Target, pyridoxamine 5'-phosphate oxidase from an Actinomycetes bacterium: MPSPRMTEDEIWSFITDSHSGVMTTLRRDGSPVSLPLWFVCLDRQIYCRTRGKKLDRIRHDSRAAFLVEAGLKWGELKAVHLSGIAEIVDIDADLAQRFREETALKYTGFRTANEDMPTETAAHYRESMGGIVRFTPTGKILNWDNAKLQ

Starting antibody Fv (heavy chain H: and light chain L:, each numbered sequentially; target residues have no prefix): VH: EVQLLESGGGVVQPGGSLRLSCAASGFTFDDFFINWVRQAPGRGLEWVSAINWLFELIYYADSVKGRFTISRDNSKNTLYLQMNSLRAEDTAVYYCAKLPFPSRGYSKDQEDDYWGQGTLVTVSS VL: DIVMTQSPLSLPVTPGEPASISCRSSQSLPSSKYDTRFDWYLQKPGQSPQLLIYLVSNRYSGVPDRFSGSGSGTDFTLKISRVEAEDVGVYYCMQSNLRSTTFGQGTRLEIK

The predicted pose of the binder on its target:
Amino acid sequence: MPSPRMTEDEIWSFITDSHSGVMTTLRRDGSPVSLPLWFVCLDRQIYCRTRGKKLDRIRHDSRAAFLVEAGLKWGELKAVHLSGIAEIVDIDADLAQRFREETALKYTGFRTANEDMPTETAAHYRESMGGIVRFTPTGKILNWDNAKLQ
Amino acid sequence: EVQLLESGGGVVQPGGSLRLSCAASGFTFDDFFINWVRQAPGRGLEWVSAINWLFELIYYADSVKGRFTISRDNSKNTLYLQMNSLRAEDTAVYYCAKLPFPSRGYSKDQEDDYWGQGTLVTVSS
Amino acid sequence: DIVMTQSPLSLPVTPGEPASISCRSSQSLPSSKYDTRFDWYLQKPGQSPQLLIYLVSNRYSGVPDRFSGSGSGTDFTLKISRVEAEDVGVYYCMQSNLRSTTFGQGTRLEIK
């Protein structure tokens, strides 16, 4: 019987190659907030730069989820859902370099910069970035790839 | 229209210094790798340095590490190559170029290739 | 650094005949999943280099279909099915990884 299950290598290849993902964080009352973000994978952990209320929610409650999905037609639908822990991290110079390099490999040329944006404004955005969040998966990874069913 | 224009070439003695400029129009440098590539007279192409300002990545060829510094002026959409401790073998036409760098997830705009006309640097005693 | 070695270095061709240029890398280049960053350039006399082929086999905009690229791992080839007079110049292979970019030595294509 064919199974829609991906191997661990397929899962991480799919996550790594996905352009954006959805991270869910929790309000103080436990209600979820799901927002899209850009991310990179390093050592099978998910790293993103984020700011504002998402950081506040993570400081209060580290429980989180991460979802990547793809496909338009039913036979192309593909998804991975990770439960885990989100943490605001200080990363050393080597890991910071790896983060920037992986980000460049994934996102060079995808920033929707206004063509009229001054160079100082672009540098200001980089300086005003919030913290780096590391998402560490825990437990079972929910996944499926409908292309495997045929 | 995308244009890259190099300037600042000239004649300099060994051990001297020179600063090259590359002015861009028609796109912004910030989100791309911009490269310096040189070509000695009658010789092949040699990559020198690259910068991606947005991601704070700078790289140098081994032949120029410690002597050359790539930078940009945030206010002018202009890239610089500061060349110190110049040697005769640094004599070349220096090009500013945006080379293909299609990222994962591929975008048509990222395969674009732009070269300036080059600026000549001559290091002679 | 990755060394790119081209063969031949000089290539005289009769117009209308095919031509083939090989490029070998000192290390295997990444597989297609992460895109093989291998390109071909032509520098015509008195001009800046111009891109012909990117990512091994994709023709750049405006490049005639008589140009084709192929290869994987360490071995890459540029083919011209019928050489024309405007194809004269020096051909370079180029690889880029994130930390460095290297060119081959060049192949000078000339019309007999």

All structures and changes in binding here are computed predictions, not measurements.

## Round 1

The edits are H:Asp31Tyr, H:Phe32Asn and H:Glu56Gln. In CDR-H1, H:Asp31 hydrogen-bonds to the backbone of Gly109, Phe110 and Arg111, and H:Phe32 rests on Gly109. In CDR-H2, H:Glu56 makes a backbone hydrogen bond to Arg100.

The predicted effect on binding is about neutral, and the parent stays. H:Tyr31 lies along Arg111 to Ala113 and bonds to the Thr112 backbone, H:Asn32 loses contact, and H:Phe55 takes over the Arg100 bond. Gains and losses may cancel.

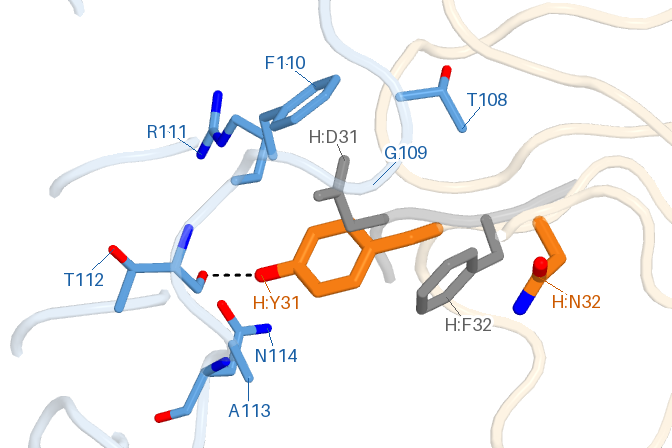
H:Asp31Tyr and H:Phe32Asn beside Thr108 to Asn114, with old side chains gray, new ones orange and target residues blue. Only one of the repeated predictions is pictured each time, with dashes for its possible hydrogen bonds; the description keeps to bonds found in a majority of the models.

## Round 2

The edits are H:Leu54Glu, H:Tyr59His and H:Ser107Tyr. H:Leu54 packs against Arg111, H:Tyr59 hydrogen-bonds to Glu101, and H:Ser107 in CDR-H3 touches Phe110.

The variant is predicted to bind less strongly than the parent and is dropped. H:Glu54 forms a salt bridge with Arg111, but the shorter H:His59 misses Glu101 and the bulky H:Tyr107 finds no stable contact. The new charge pair apparently cannot offset these losses.

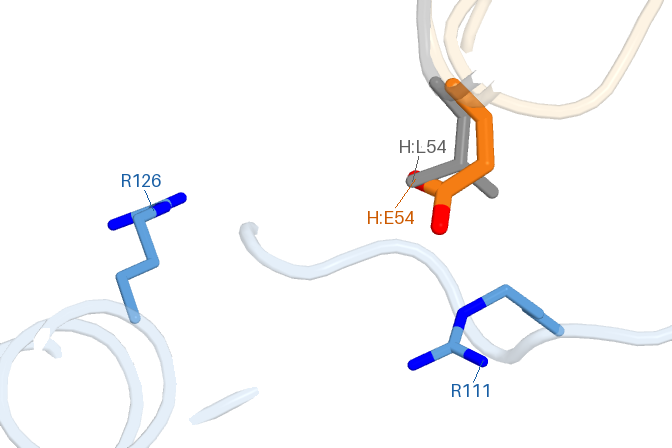
H:Leu54Glu with Arg111 and Arg126.

## Round 3

The edits are H:Asp30Leu, H:Phe32Arg and H:Phe101Pro. H:Asp30 has no lasting contact, H:Phe32 rests on Gly109, and H:Phe101 in CDR-H3 covers Leu105 and Thr108.

Predicted binding gets neither clearly stronger nor weaker, so the parent stays. H:Arg32 and H:Pro101 only graze the target, while H:Leu30 reaches Met117 and Ala122. That hydrophobic contact may compensate for the two lost rings.

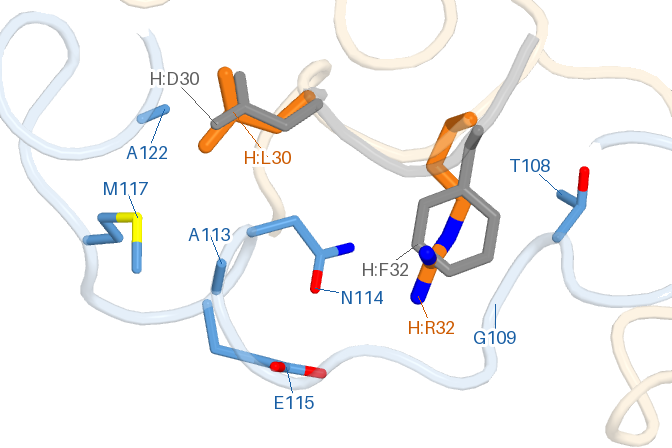
H:Asp30Leu and H:Phe32Arg with Gly109, Asn114, Met117 and Ala122.

## Round 4

The edits are H:Asp31Asn, H:Glu56Trp and L:Leu98Thr. H:Asp31 bonds to the Gly109 to Arg111 backbone, H:Glu56 bonds to Arg100, and L:Leu98 in CDR-L3 sits against Glu101 and Leu105.

Predicted affinity is compromised, and the parent stays. H:Asn31 holds only Gly109, plausibly because an amide accepts backbone hydrogen bonds less well than a carboxylate. H:Trp56 trades Arg100 for Arg126, and L:Thr98 keeps both neighbors with less hydrophobic surface. Any of the three could contribute.

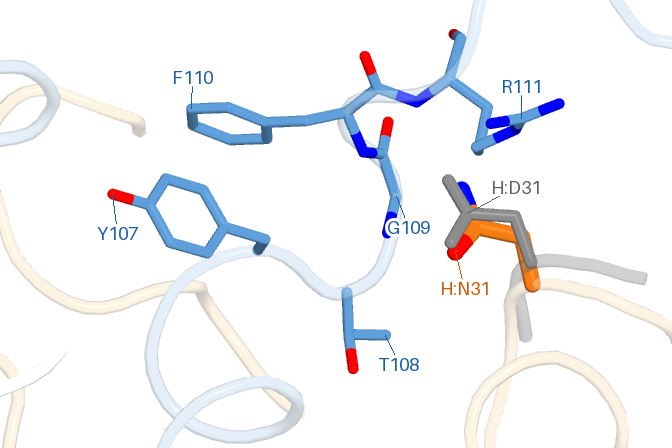
H:Asp31Asn beside Tyr107 to Arg111.

## Round 5

The edits are H:Trp53Val, H:Gly105His and H:Ser107Asn. H:Trp53 in CDR-H2 leans on Arg126. In CDR-H3, H:Gly105 skims Phe110 and H:Ser107 packs against it.

The predicted effect is favorable for binding, and the variant becomes the parent. H:His105 bonds to the Asp17 backbone and packs against His19 and Phe110. H:Asn107 adds a bond to the Thr108 backbone, H:Arg104 gains a salt bridge to Asp17, and H:Val53 is out of contact. The gain probably comes from CDR-H3 filling unused space with side chains that can both pack and hydrogen-bond, though no edit is tested alone.

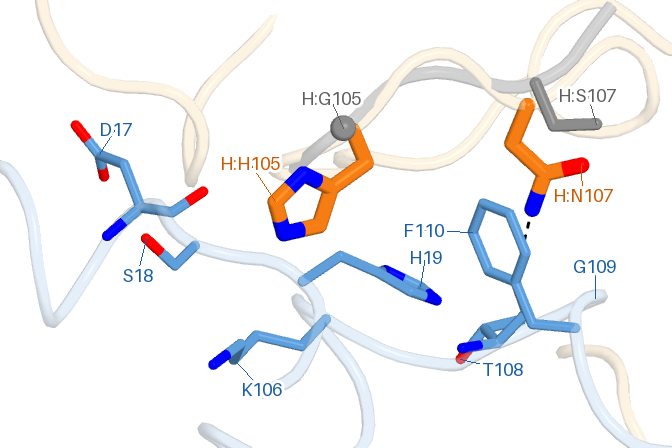
H:Gly105His and H:Ser107Asn with Asp17, His19, Thr108 and Phe110.

## Round 6

The edits are H:Asp31Asn, H:Phe33Ser and L:Leu98Ser. H:Asp31 still bonds to the Gly109 to Arg111 backbone, H:Phe33 covers Ala104, and L:Leu98 meets Glu101 and Leu105.

The variant is predicted to bind far less strongly than the parent and is dropped. Its placement is too uncertain to assign contacts. Two small polar serines probably strip hydrophobic cover from the target helix carrying Ala104 and Leu105.

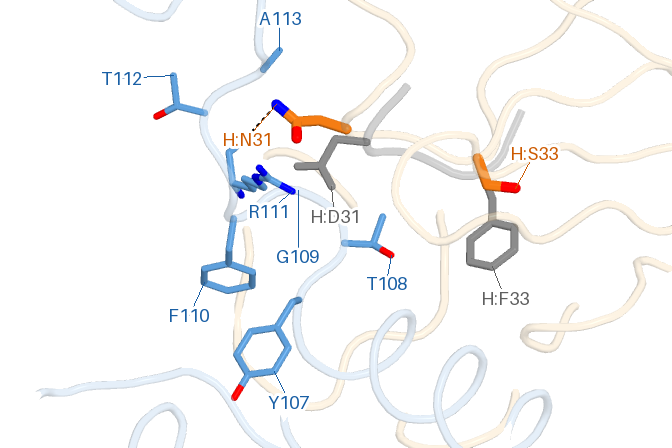
H:Asp31Asn and H:Phe33Ser beside Tyr107 to Ala113.

## Round 7

The edits are H:Phe32Tyr, H:Leu54Met and H:Asn107Ser. H:Phe32 touches Gly109, H:Leu54 touches Arg111, and H:Asn107 contacts Phe110 and bonds to the Thr108 backbone.

The predicted effect is much weaker binding, so the parent stays. All three replacements keep their packing partners, but the shorter H:Ser107 loses the hydrogen bond. The bond from H:Glu56 to Arg100 and the bridge from H:Arg104 to Asp17 also vanish. These polar losses may contribute, but they do not clearly explain so large a drop.

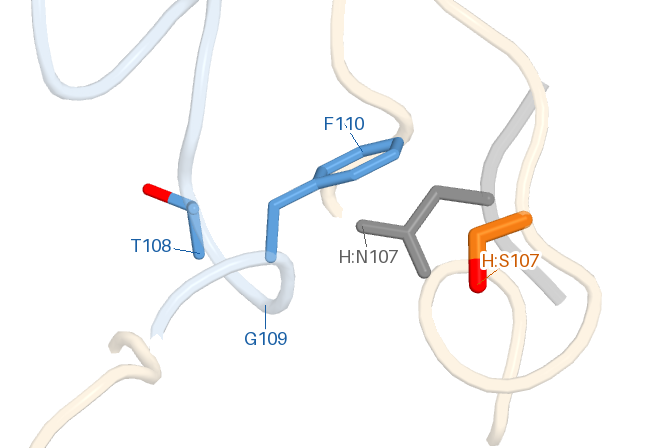
H:Asn107Ser with Thr108, Gly109 and Phe110.

## Round 8

The edits are H:Thr28Asn, H:Gln110Asn and L:Tyr34Arg. H:Thr28 in CDR-H1 brushes Ala113, H:Gln110 in CDR-H3 has no stable contact in this parent, and L:Tyr34 in CDR-L1 grazes Asp17 and Leu105.

Predicted affinity is improved, and all three edits carry forward. H:Asn28 settles on Ala113, H:Asn110 bonds to the Thr108 backbone, and L:Arg34 is out of contact. H:Phe101 gains Ala104 and Leu105, while H:Asn107 loses its Thr108 bond and H:Arg104 its Asp17 bridge. A closer fit over the helix may outweigh those losses.

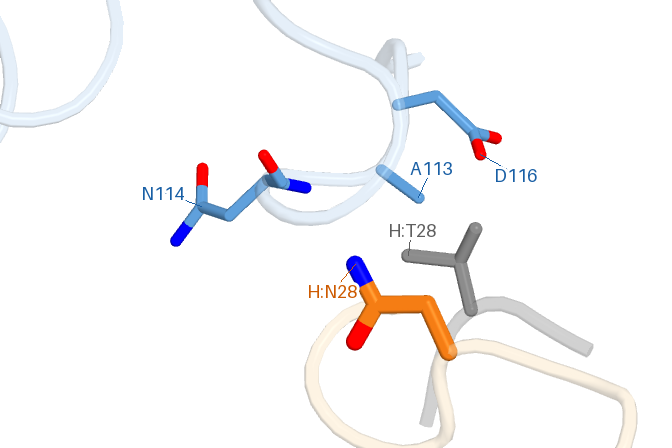
H:Thr28Asn with Ala113, Asn114 and Asp116.

## Round 9

The edits are H:Asp31Pro, H:Phe55Tyr and H:Ser103Asp. H:Asp31 now only skims Thr108, Gly109 and Arg111. H:Phe55 packs against Thr103, Ala104, Tyr107 and Thr108, and H:Ser103 brushes Leu105.

The predicted effect is unfavorable for binding, and the parent stays. H:Tyr55 takes over the Arg100 bond but loses Tyr107 and Thr108, suggesting that the hydroxyl fits poorly. H:Pro31 touches Ala113 and H:Asp103 has no partner. H:Asp30 also ends up near Glu115, where like charges may repel.

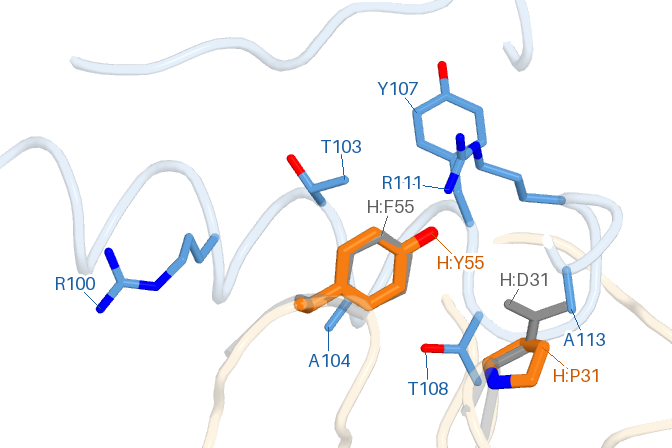
H:Phe55Tyr and H:Asp31Pro with Arg100, Thr103, Ala104, Tyr107, Thr108 and Ala113.

## Round 10

The edits H:Asn28Thr, H:Val53Trp and L:Arg34Tyr restore three starting residues. H:Asn28 touches Ala113, while H:Val53 and L:Arg34 make no lasting contact.

The variant is predicted to bind less strongly than the parent and is dropped. None of the restored residues holds the target. Losing Ala113 may matter, as may indirect effects on loop shape, but the contacts explain little.

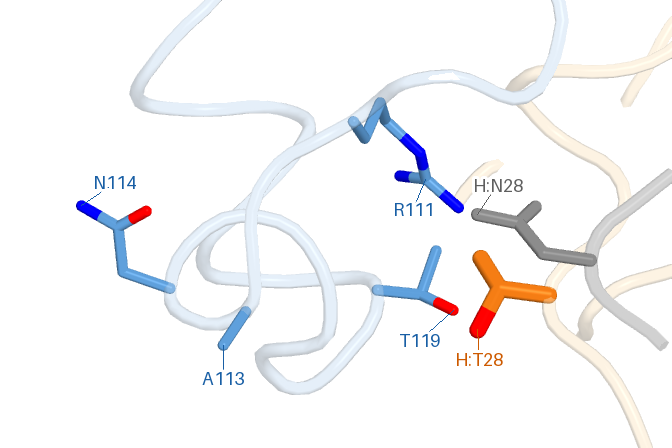
H:Asn28Thr with Arg111, Ala113, Asn114 and Thr119.

## Round 11

The edits are H:Asn52Asp, H:His105Leu and L:Leu98Phe. H:Asn52 in CDR-H2 grazes Thr108. H:His105 bonds to the Asp17 backbone and packs against His19 and Phe110, and L:Leu98 meets Glu101 and Leu105.

Binding is expected to get much weaker, so the parent stays. No reliable pose emerges, which leaves the reasons tentative. Leucine cannot make histidine's side-chain hydrogen bonds, phenylalanine may crowd the helix, and aspartate may place an unpaired charge near Thr108.

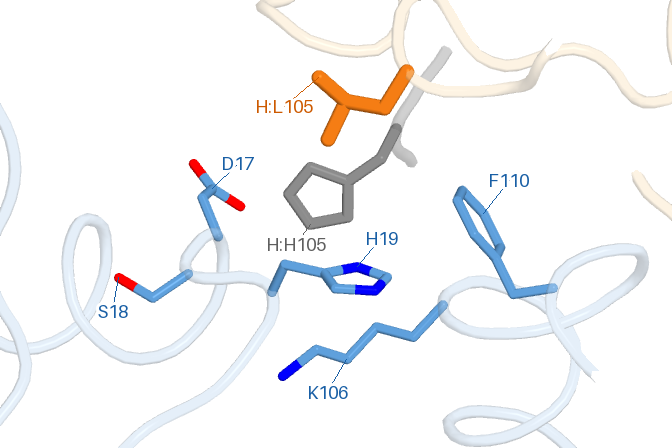
H:His105Leu laid onto the parent's pose, with Asp17, His19 and Phe110.

## Round 12

The edits are H:Asp31Ala, L:Arg34Leu and L:Leu98Val. H:Asp31 lightly touches Thr108, Gly109 and Arg111, L:Arg34 has no partner, and L:Leu98 sits on Glu101 and Leu105.

Predicted affinity is compromised, and the parent stays. H:Ala31 and L:Leu34 make only glancing contacts. L:Val98 keeps both neighbors, but H:Phe33 leaves Ala104. The shorter valine may seat the helix less well, though the cause is not isolated.

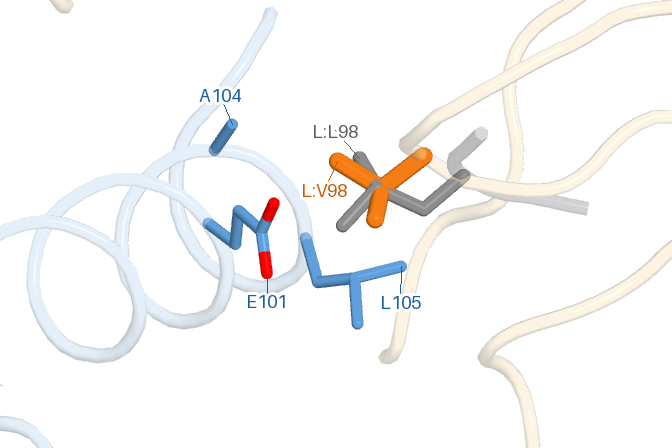
L:Leu98Val with Glu101, Ala104 and Leu105.

## Round 13

The edits are H:Glu56Arg, H:Phe101Pro and H:Arg104Met. H:Glu56 bonds to Arg100, and H:Phe101 covers Ala104, Leu105 and Thr108. H:Arg104 forms a salt bridge with Glu102, bonds to Leu105 backbone to backbone, and lies against Lys106.

The predicted effect is unfavorable for binding, and the parent stays. H:Arg56 keeps its backbone bond but brings positive charge close to Arg49 and Arg100. H:Met104 also keeps its backbone bond and packs against Thr16, Leu105 and Lys106, but cannot form the salt bridge. H:Pro101 only skims Thr108. Since that proline is tolerated in round 3, the charge changes are the likelier cause.

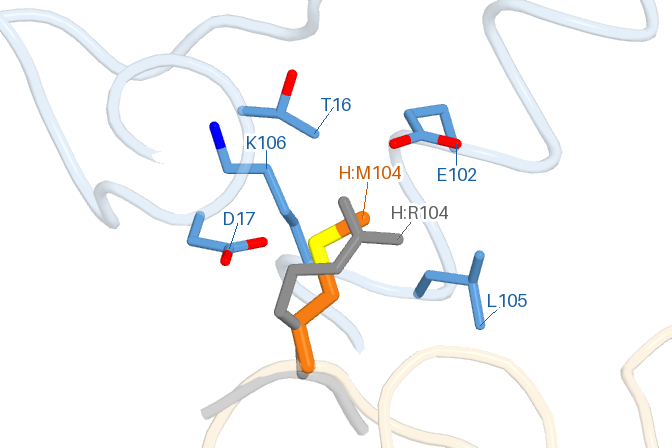
H:Arg104Met with Thr16, Asp17, Glu102, Leu105 and Lys106.

## Round 14

The edits are H:Phe29Ile, H:Ser103Gly and L:Thr101Ile. H:Ser103 brushes Leu105, while H:Phe29 in CDR-H1 and L:Thr101 in CDR-L3 have no stable target contact.

The variant is predicted to bind about as strongly as the parent, which stays. The edited positions remain peripheral, probably explaining the tolerance. H:Asn52 gains a bond to Thr108 and H:Asn28 leaves Ala113, so that contact appears replaceable.

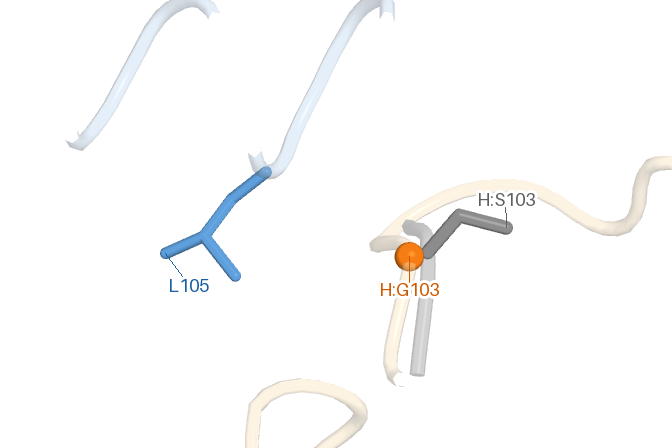
H:Ser103Gly with Leu105.

## The resulting design

The best design is the round 8 variant, carrying H:Thr28Asn, H:Trp53Val, H:Gly105His, H:Ser107Asn, H:Gln110Asn and L:Tyr34Arg. It is predicted to bind far better than the start, with moderate confidence in the modelled interface.

Final sequence: VH: EVQLLESGGGVVQPGGSLRLSCAASGFNFDDFFINWVRQAPGRGLEWVSAINVLFELIYYADSVKGRFTISRDNSKNTLYLQMNSLRAEDTAVYYCAKLPFPSRHYNKDNEDDYWGQGTLVTVSS VL: DIVMTQSPLSLPVTPGEPASISCRSSQSLPSSKRDTRFDWYLQKPGQSPQLLIYLVSNRYSGVPDRFSGSGSGTDFTLKISRVEAEDVGVYYCMQSNLRSTTFGQGTRLEIK

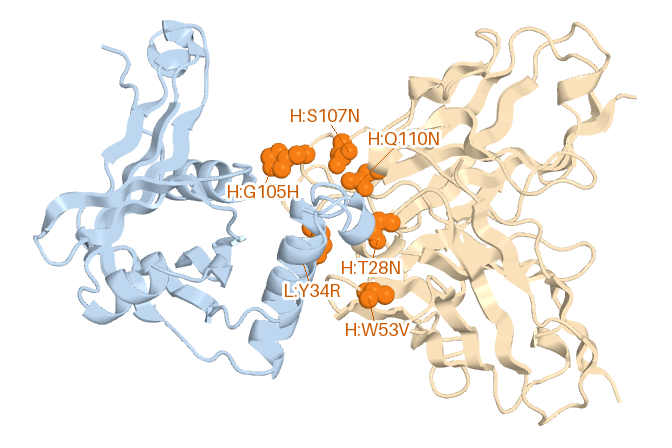
The final complex, with the target pale blue, the binder pale orange and side chains that differ from the start as orange spheres.

## What the target wants

The predictions favor hydrophobic cover on the Arg100 to Tyr107 helix and adjoining Thr108, supplied by H:Phe33, H:Phe55, H:Leu57, H:Phe101 and L:Leu98. Every variant replacing L:Leu98, whether with a smaller or larger residue, is predicted to bind less well. The helix's acidic residues suit complementary partners: H:Tyr59 and L:Arg99 for Glu101, and H:Arg104 for Glu102.

On the target's loops, the predictions favor compact polar side chains that reach the backbone: H:His105 at Asp17, H:Asn107 at Gly109 and H:Asn110 at Thr108. The first two also pack against Phe110.

The predictions disfavor positive charge at H:56 near Arg49 and Arg100, small polar residues on the hydrophobic patch, and removal of the hydrogen-bonding groups in CDR-H3. Because edits always come in threes, these preferences are inferences from combinations, and no single edit's effect is established.